The starting design was a 116-residue nanobody that the model could not place with confidence on its target, the bacterial putative DNA-binding protein YwzG. All structures and binding effects described here were predicted by computer, not measured in a laboratory.

Target sequence: MRITKDLVAASATPLVLGILAEGQSYGYAILRQVDELSGGQLEWTEGLLYPLLHRLERLGHVDSAWETPDGGRRRKYYRITEQGRAELAAQRQQWAAVVETLRGVWSATQFVRPMPALLWEVGG

Starting nanobody: QVQLQESGGGLVQAGGSLRLSCVASGRTDGLNMMVWFRQAPGKERKFVAAIEDGDTDYAESVKGRFTISRDNAKNTVHLQMNSLKPEDTAVYYCHSVDFEKFEEYWGKGTQVTVSS

Computed backbone of the complex, before any changes:
Amino acid sequence: MRITKDLVAASATPLVLGILAEGQSYGYAILRQVDELSGGQLEWTEGLLYPLLHRLERLGHVDSAWETPDGGRRRKYYRITEQGRAELAAQRQQWAAVVETLRGVWSATQFVRPMPALLWEVGG
Amino acid sequence: QVQLQESGGGLVQAGGSLRLSCVASGRTDGLNMMVWFRQAPGKERKFVAAIEDGDTDYAESVKGRFTISRDNAKNTVHLQMNSLKPEDTAVYYCHSVDFEKFEEYWGKGTQVTVSS
Repeated sequence: MRITKDLVAASATPLVLGILAEGQSYGYAILRQVDELSGGQLEWTEGLLYPLLHRLERLGHVDSAWETPDGGRRRKYYRITEQGRAELAAQRQQWAAVVETLRGVWSATQFVRPMPALLWEVGG
Repeated sequence: QVQLQESGGGLVQAGGSLRLSCVASGRTDGLNMMVWFRQAPGKERKFVAAIEDGDTDYAESVKGRFTISRDNAKNTVHLQMNSLKPEDTAVYYCHSVDFEKFEEYWGKGTQVTVSS
């Protein structure tokens, strides 16, 4: 299943920040992890990721440095900042609220009754 | 609905200079960042330079030699390439992203060849 562009766009920032909250990383590794976590359903490319990382750095949510670990390839590593952790926390709370709201509505719509309004009780 | 067209590539001797241009046409009002990538023969496409709202970023291999600039009035981005080396030989691609739609646009590329 291919996830729509609107949902990919809405989830991009919390995905990158969530990955970086577990430790610093670099562009190719971030792409691979998104592909593995989503089972290929989020279609990310270098052309989308690198500009997003640049924007997140400009906004102060991540910072970066060039490193050559163990004499390997020189790579630009990204790290989440304190401001980025605050943004991730805010995003996690908002996404949780949206998911719980949708789950409630979807469960209610499967109920078969003559009076659908009785399925929806706020105090319940 | 966005088209990117590169120009300015060509053959140049090591130590020389070239100026690449990329003109954006179509619905360009959502394009926040303009980027140059390059792809050397047999290698993967690599980041070169980016510009967004006057903020610039460069790959380490080109820092100090290349300069990216943008003319918003003409929807054009430039890459001034100085002190060119044979390892700069590649097809150079103009790239842009609409972050609201999460869409990317690519030009067809322009060949830069640096001879020793």

Numbering runs sequentially along each chain, not by an antibody scheme. Every swap was in the nanobody, and each variant was compared with the baseline, the best design up to that point.

## Variant 1: CDR3

F99→W/F102→E enlarged one aromatic side chain and replaced another with an acid. Neither phenylalanine had reliable contacts. The variant was inferior by the score and still had no dependable pose to explain why.

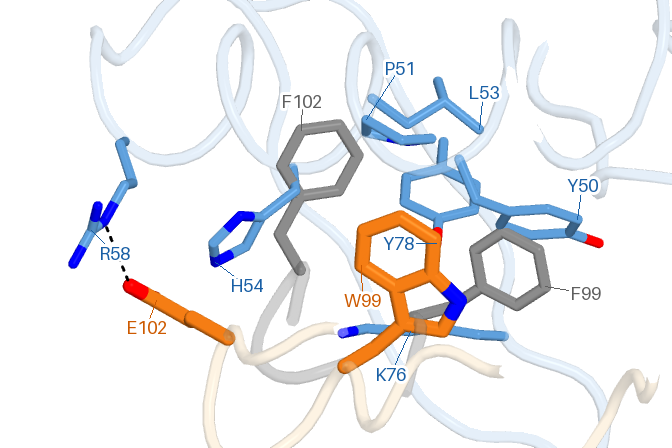
F99→W/F102→E near target Y50, P51 and H54, with the old binder laid onto the new pose, old side chains gray, new ones orange and target residues blue. The close-ups each come from a single predicted structure, whose polar contacts are dashed; only those that persist from model to model count as bonds in the text.

## Variant 2: CDR3

H95→L/F102→Y removed an imidazole and added a ring hydroxyl, again at positions without known partners. The model judged this pair less likely to bind, and the placement remained uncertain.

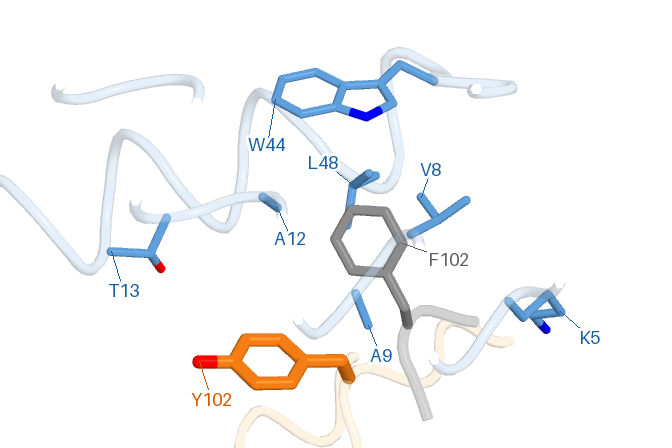
F102→Y with target V8, A9, W44 and L48.

## Variant 3: CDR3

K101→Y traded a flexible, positive side chain with no established contacts for an aromatic one. This was predicted to diminish binding. No reliable pose emerged to suggest a reason.

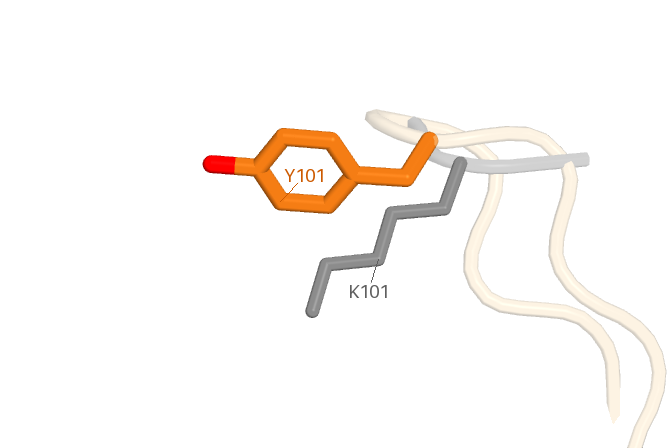
K101→Y, with no target residue close enough to draw.

## Variant 4: CDR3

F102→L/E104→G removed a ring and an acidic side chain, neither with a known partner. The result was inferior by the score and still could not be placed, so the starting design remained the baseline.

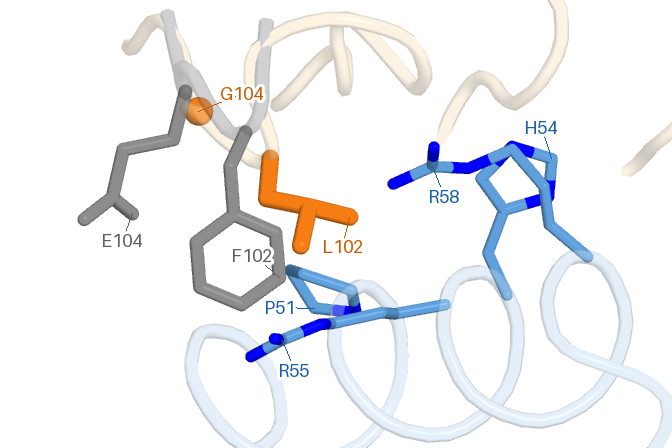
F102→L/E104→G near target P51, H54, R55 and R58, with the old binder laid onto the new pose.

## Variant 5: CDR3

F102→W alone put a larger ring system in place of the unassigned phenylalanine. It was predicted to boost binding greatly and became the baseline.

A confident pose appeared. W102 lay against target K5, V8, A9, A12, W44, L48 and L52, and hydrogen-bonded to the backbone of target E43. The indole probably suited this largely nonpolar patch by combining a broad surface with an NH donor, which phenylalanine lacks.

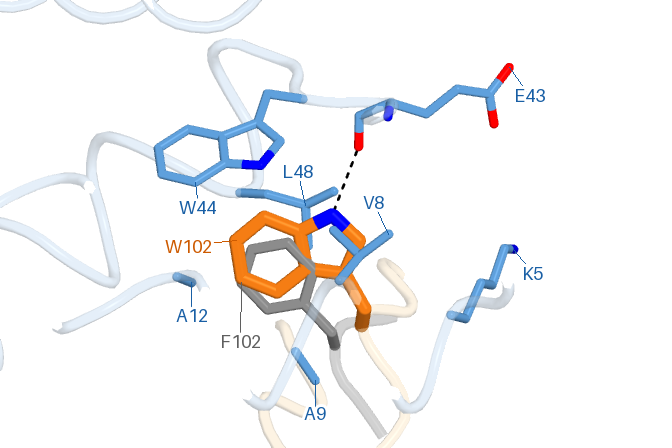
F102→W with target V8, A9, A12, E43, W44 and L48.

## Variant 6: CDR3

E103→K reversed the charge of a residue that only grazed target K5 and L48. Predicted binding was essentially unchanged, and the swap was not kept. K103 just brushed L48, suggesting a peripheral position where charge mattered little.

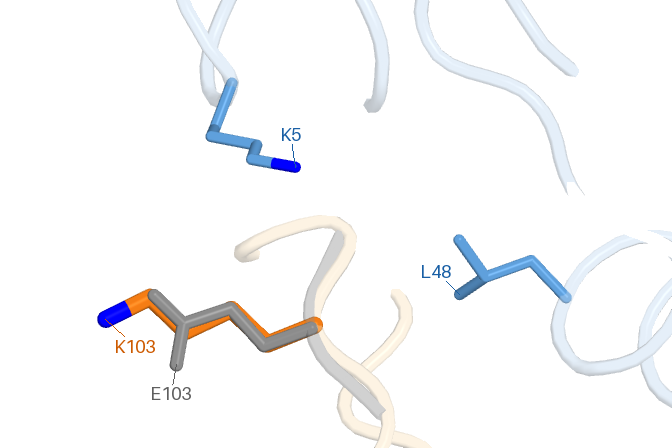
E103→K with target K5 and L48.

## Variant 7: CDR3

V97→N/E104→N introduced two amides. V97 had rested on target L48 and P51, while E104 hydrogen-bonded to target T45 and leaned on L48. By the model, the variant was far less likely to bind. The confident pose vanished, perhaps because a polar group suited the nonpolar contact at 97 poorly, though losing the acid at 104 could also have contributed.

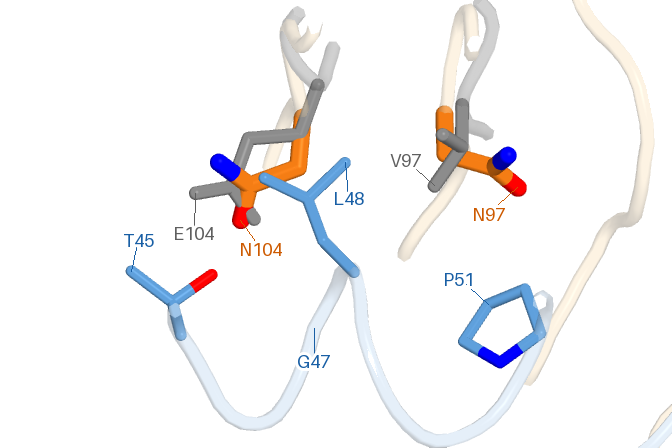
V97→N/E104→N with target T45, G47, L48 and P51.

## Variant 8: CDR3

V97→I/E104→L placed hydrophobic residues at the same two positions, facing target T45, L48 and P51. It was inferior by the score. I97 touched only P51, and L104 kept L48 but could not hydrogen-bond to T45. New contacts formed elsewhere, but binder E52 lost its salt bridge to target R55 and W102 lost target V8, suggesting a disturbed fit.

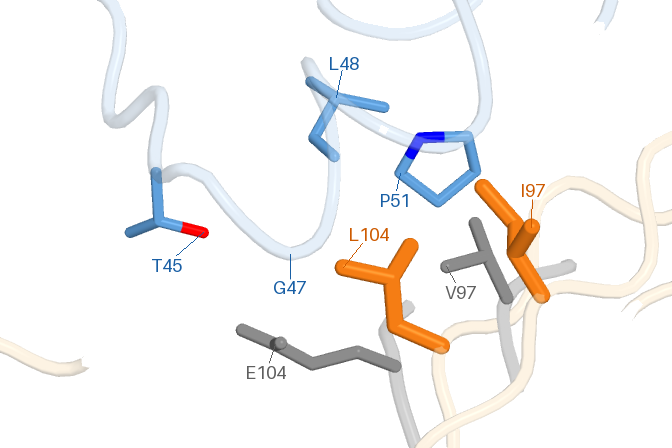
V97→I/E104→L with target T45, G47, L48 and P51.

## Variant 9: CDR2

D53→Y/D57→L replaced two aspartates that formed salt bridges with target R58 and K76, respectively. The pair was predicted to diminish binding. Y53 found no steady partner, and L57 lay against target H54. That packing apparently could not repay the loss of two charge pairs.

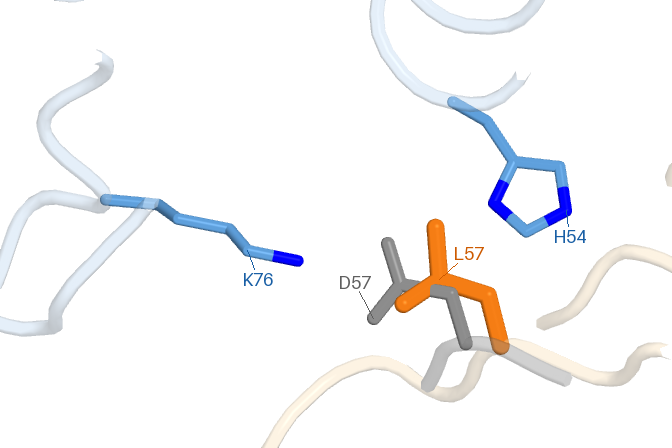
D57→L with target H54 and K76.

## Variant 10: CDR2 and CDR3

D55→S/E100→S exchanged two acids for small, neutral side chains. D55 had packed against target R58, and E100 had skimmed target A9. The variant was superior by the score, and both swaps were carried forward.

S55 still met R58, while S100 lightly touched target D6 and A9. Removing a negative charge near D6 may have eased repulsion, but the contacts changed little and neither swap was tested alone.

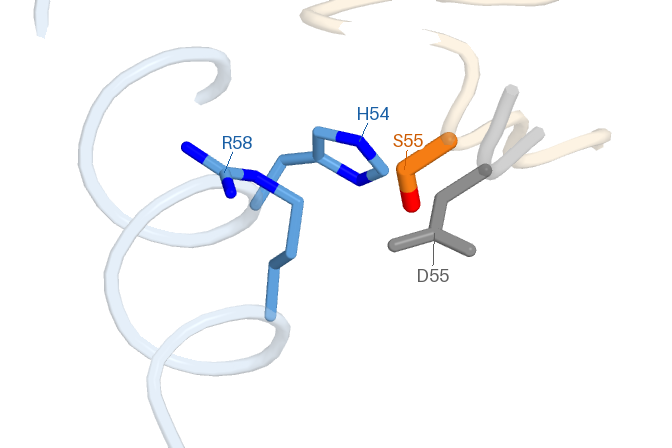
D55→S with target H54 and R58.

## Variant 11: CDR1 and CDR2

N32→I/D53→I made two polar positions hydrophobic. N32 had rested against target R55, and D53 formed a salt bridge with target R58. The model found the variant less likely to bind.

I32 had no steady contact, I53 merely grazed R58, and binder E52 lost its bridge to R55. W102 also gained target K5 but lost L52. The arginines probably favored polar partners here.

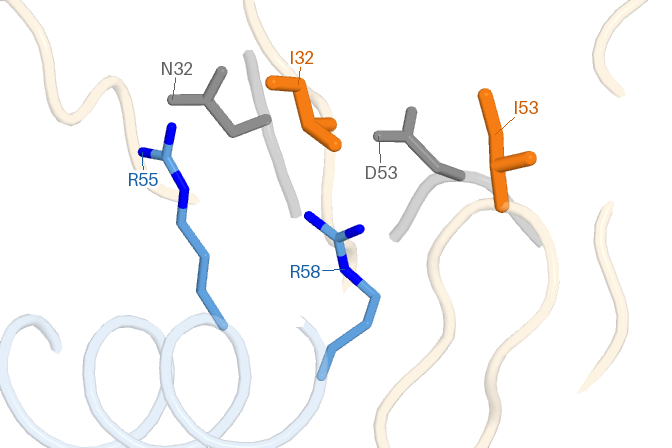
N32→I/D53→I with target R55 and R58.

## Variant 12: CDR1 and CDR3

N32→D/E104→D added one acid and shortened another. N32 had contacted target R55, while E104 hydrogen-bonded to target T45 and lay on G47 and L48. Together the swaps were predicted to boost binding, and both entered the baseline.

D32 formed a salt bridge with R55, and D104 kept G47 and L48 without the T45 bond. The new charge pair was a plausible source of the gain, though it was not isolated.

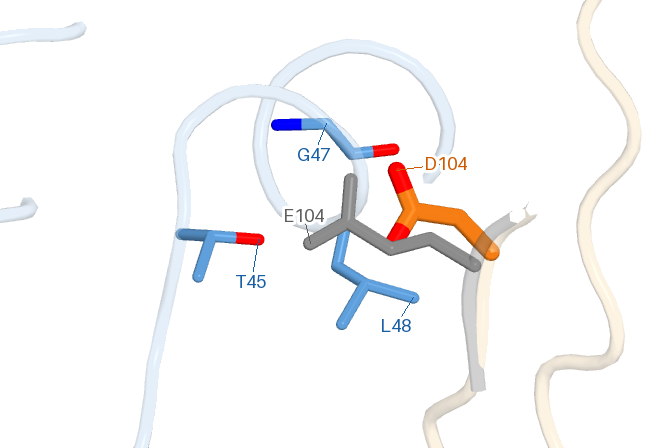
E104→D with target T45, G47 and L48.

## Variant 13: CDR3

D104→L put a nonpolar side chain of similar size where the aspartate met target G47 and L48. The variant was far inferior by the score.

L104 kept only L48, and the pose shifted. Binder framework residues F37 and F47 gained contacts, but D57 lost its hydrogen bond to target H54, and W102 lost both target V8 and its bond to E43. Aspartate seemed to support the wider arrangement, although its own contacts did not show how.

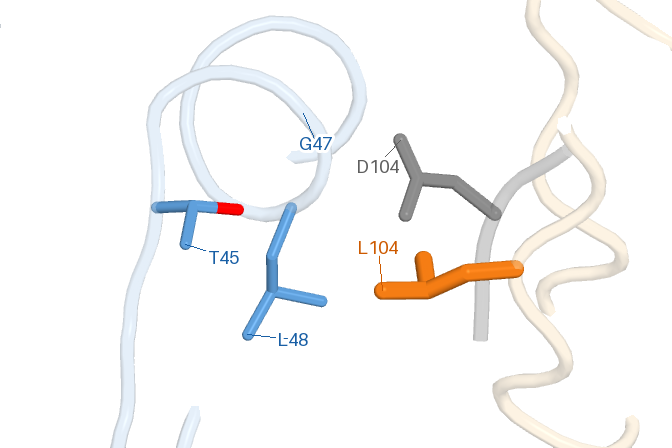
D104→L with target T45, G47 and L48.

## Variant 14: CDR2 and CDR3

In D57→H/K101→L, the old aspartate had both packed against and hydrogen-bonded to target H54, whereas the lysine only brushed target K5. Binding was predicted to diminish sharply. H57 retained the packing without the bond, and L101 made glancing contacts with target K5, D6 and A9. The lost bond was a likely cost, but the swap at 101 could have shared the blame.

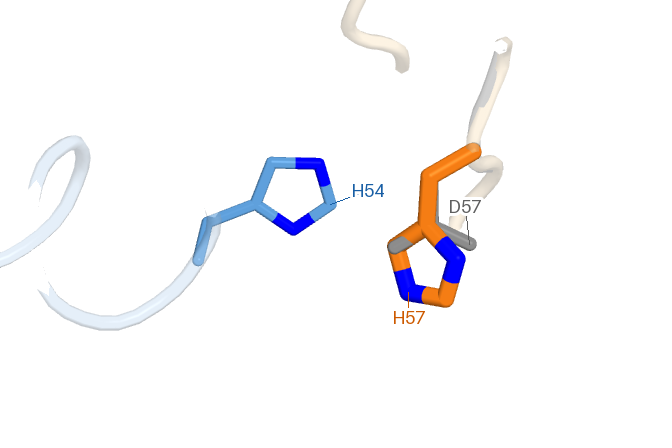
D57→H with target H54.

## Variant 15: CDR2 and CDR3

E52→D/E103→Q shortened one acid and neutralized another. E52 had bridged target R55 and R58 while packing on R58, and E103 had grazed target K5 and L48. This variant was much less likely to bind, by the model.

D52 kept both salt bridges but lost the packing, and Q103 gained a hydrogen bond to K5. Since 103 had tolerated lysine, the shorter reach at 52 was the likelier cause, though these modest contact changes hardly explained so large a drop.

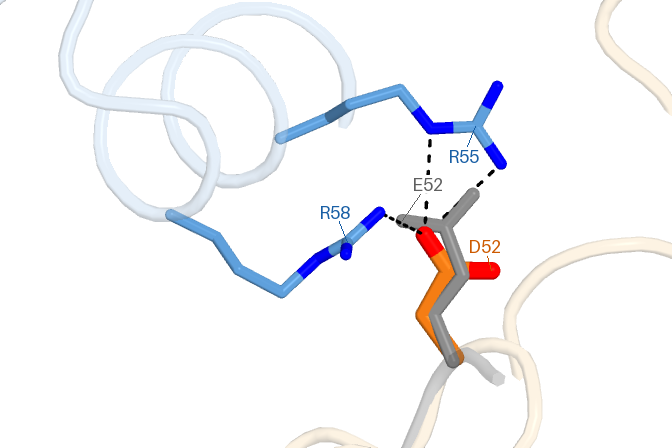
E52→D with target R55 and R58.

## Variant 16: CDR2

A50→D added an acid where alanine had scarcely reached target H54. The variant was about level by the score and was not adopted. D50 hydrogen-bonded to H54 and formed a salt bridge with target R58. The cost of stripping water from a carboxylate may have offset these gains.

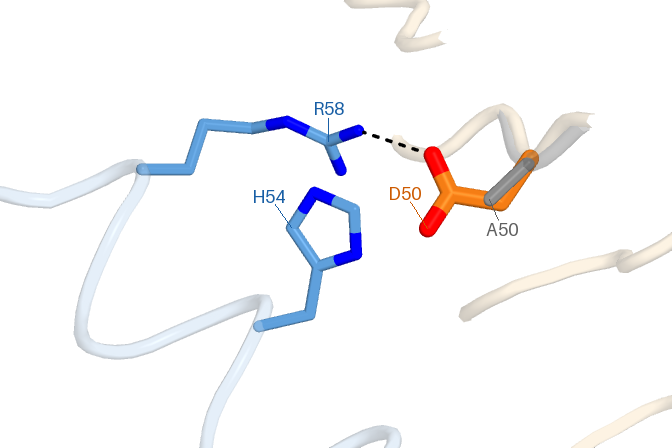
A50→D with target H54 and R58.

## Variant 17: CDR2

E52→Y replaced the glutamate bridging target R55 and R58 with an aromatic residue. The model predicted greatly diminished binding. Y52 lay against R55, but both salt bridges disappeared, as did the contact between binder M33 and R55. A ring apparently could not substitute for a carboxylate shared between two arginines.

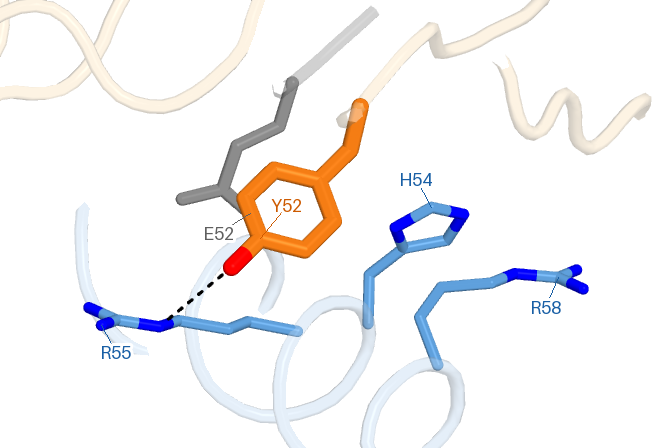
E52→Y with target H54, R55 and R58.

## Variant 18: CDR2

E52→I/S55→N removed the same bridging glutamate and enlarged a serine that by now only skimmed target R58. By the score, it was far inferior. N55 packed against R58, but I52 only brushed target H54, R55 and R58, and binder M33 again lost R55. As with tyrosine, the missing salt bridges were the probable cause.

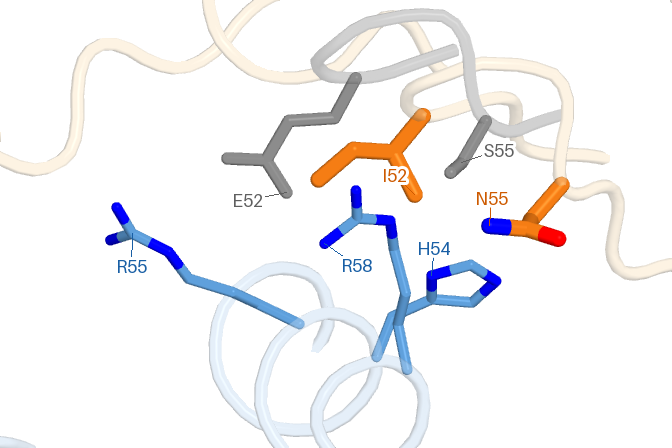
E52→I/S55→N with target H54, R55 and R58.

## Variant 19: CDR3

S100→T/D104→G added a methyl group to a residue lightly touching target D6 and A9, and removed the side chain resting on target G47 and L48. The variant was less likely to bind, by the model. T100 grazed only A9, and G104 barely reached L48. Lost packing at 104 was a plausible reason, although the swaps were not separated.

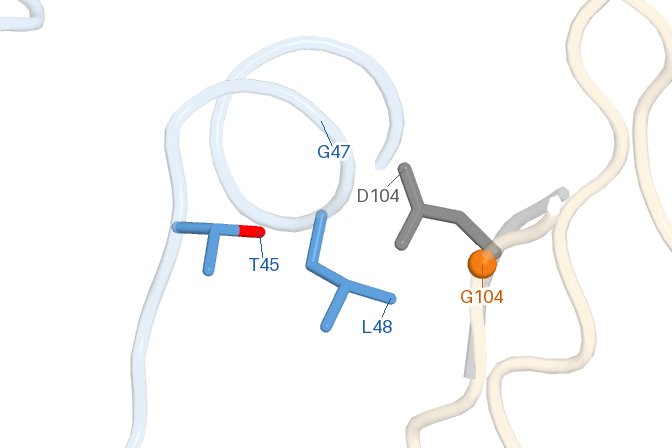
D104→G with target T45, G47 and L48.

## What the predictions favored

The best design overall was variant 12, carrying N32→D/D55→S/E100→S/F102→W/E104→D. It had a confident predicted interface and was far superior to the start by the score.

Final nanobody: QVQLQESGGGLVQAGGSLRLSCVASGRTDGLDMMVWFRQAPGKERKFVAAIEDGSTDYAESVKGRFTISRDNAKNTVHLQMNSLKPEDTAVYYCHSVDFSKWEDYWGKGTQVTVSS

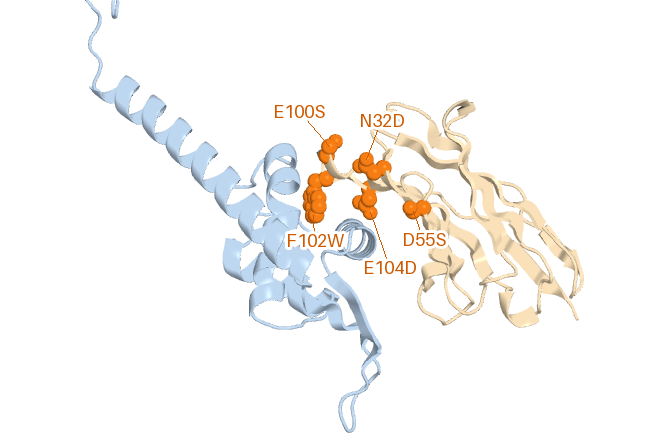
The whole final complex, with the target pale blue, the binder pale orange and side chains that differ from the start as orange spheres.

The predictions favored a nonpolar anchor in CDR3. Tryptophan at 102 covered target V8, A9, A12, W44, L48 and L52 and bonded to the E43 backbone, and it was the one swap shown to bring a large predicted gain alone. Binder V97, F99 and M33 packed around target P51, while H95 hydrogen-bonded to the backbone of target G47. Aspartate at 104 fitted against G47 and L48, where leucine fared much worse.

On the target's basic patch, the model preferred well-placed acids: D32 for target R55, the longer E52 for both R55 and R58, and D57 for a hydrogen bond to target H54. Serines at the lightly engaged positions 55 and 100 were favored as a pair.

The predictions argued against hydrophobic or aromatic replacements for the interface acids, and against disturbing E52 or D104 in particular. They also gave no reason to add polar contacts for their own sake, since the extra salt bridge and hydrogen bond from position 50 left predicted binding about where it was.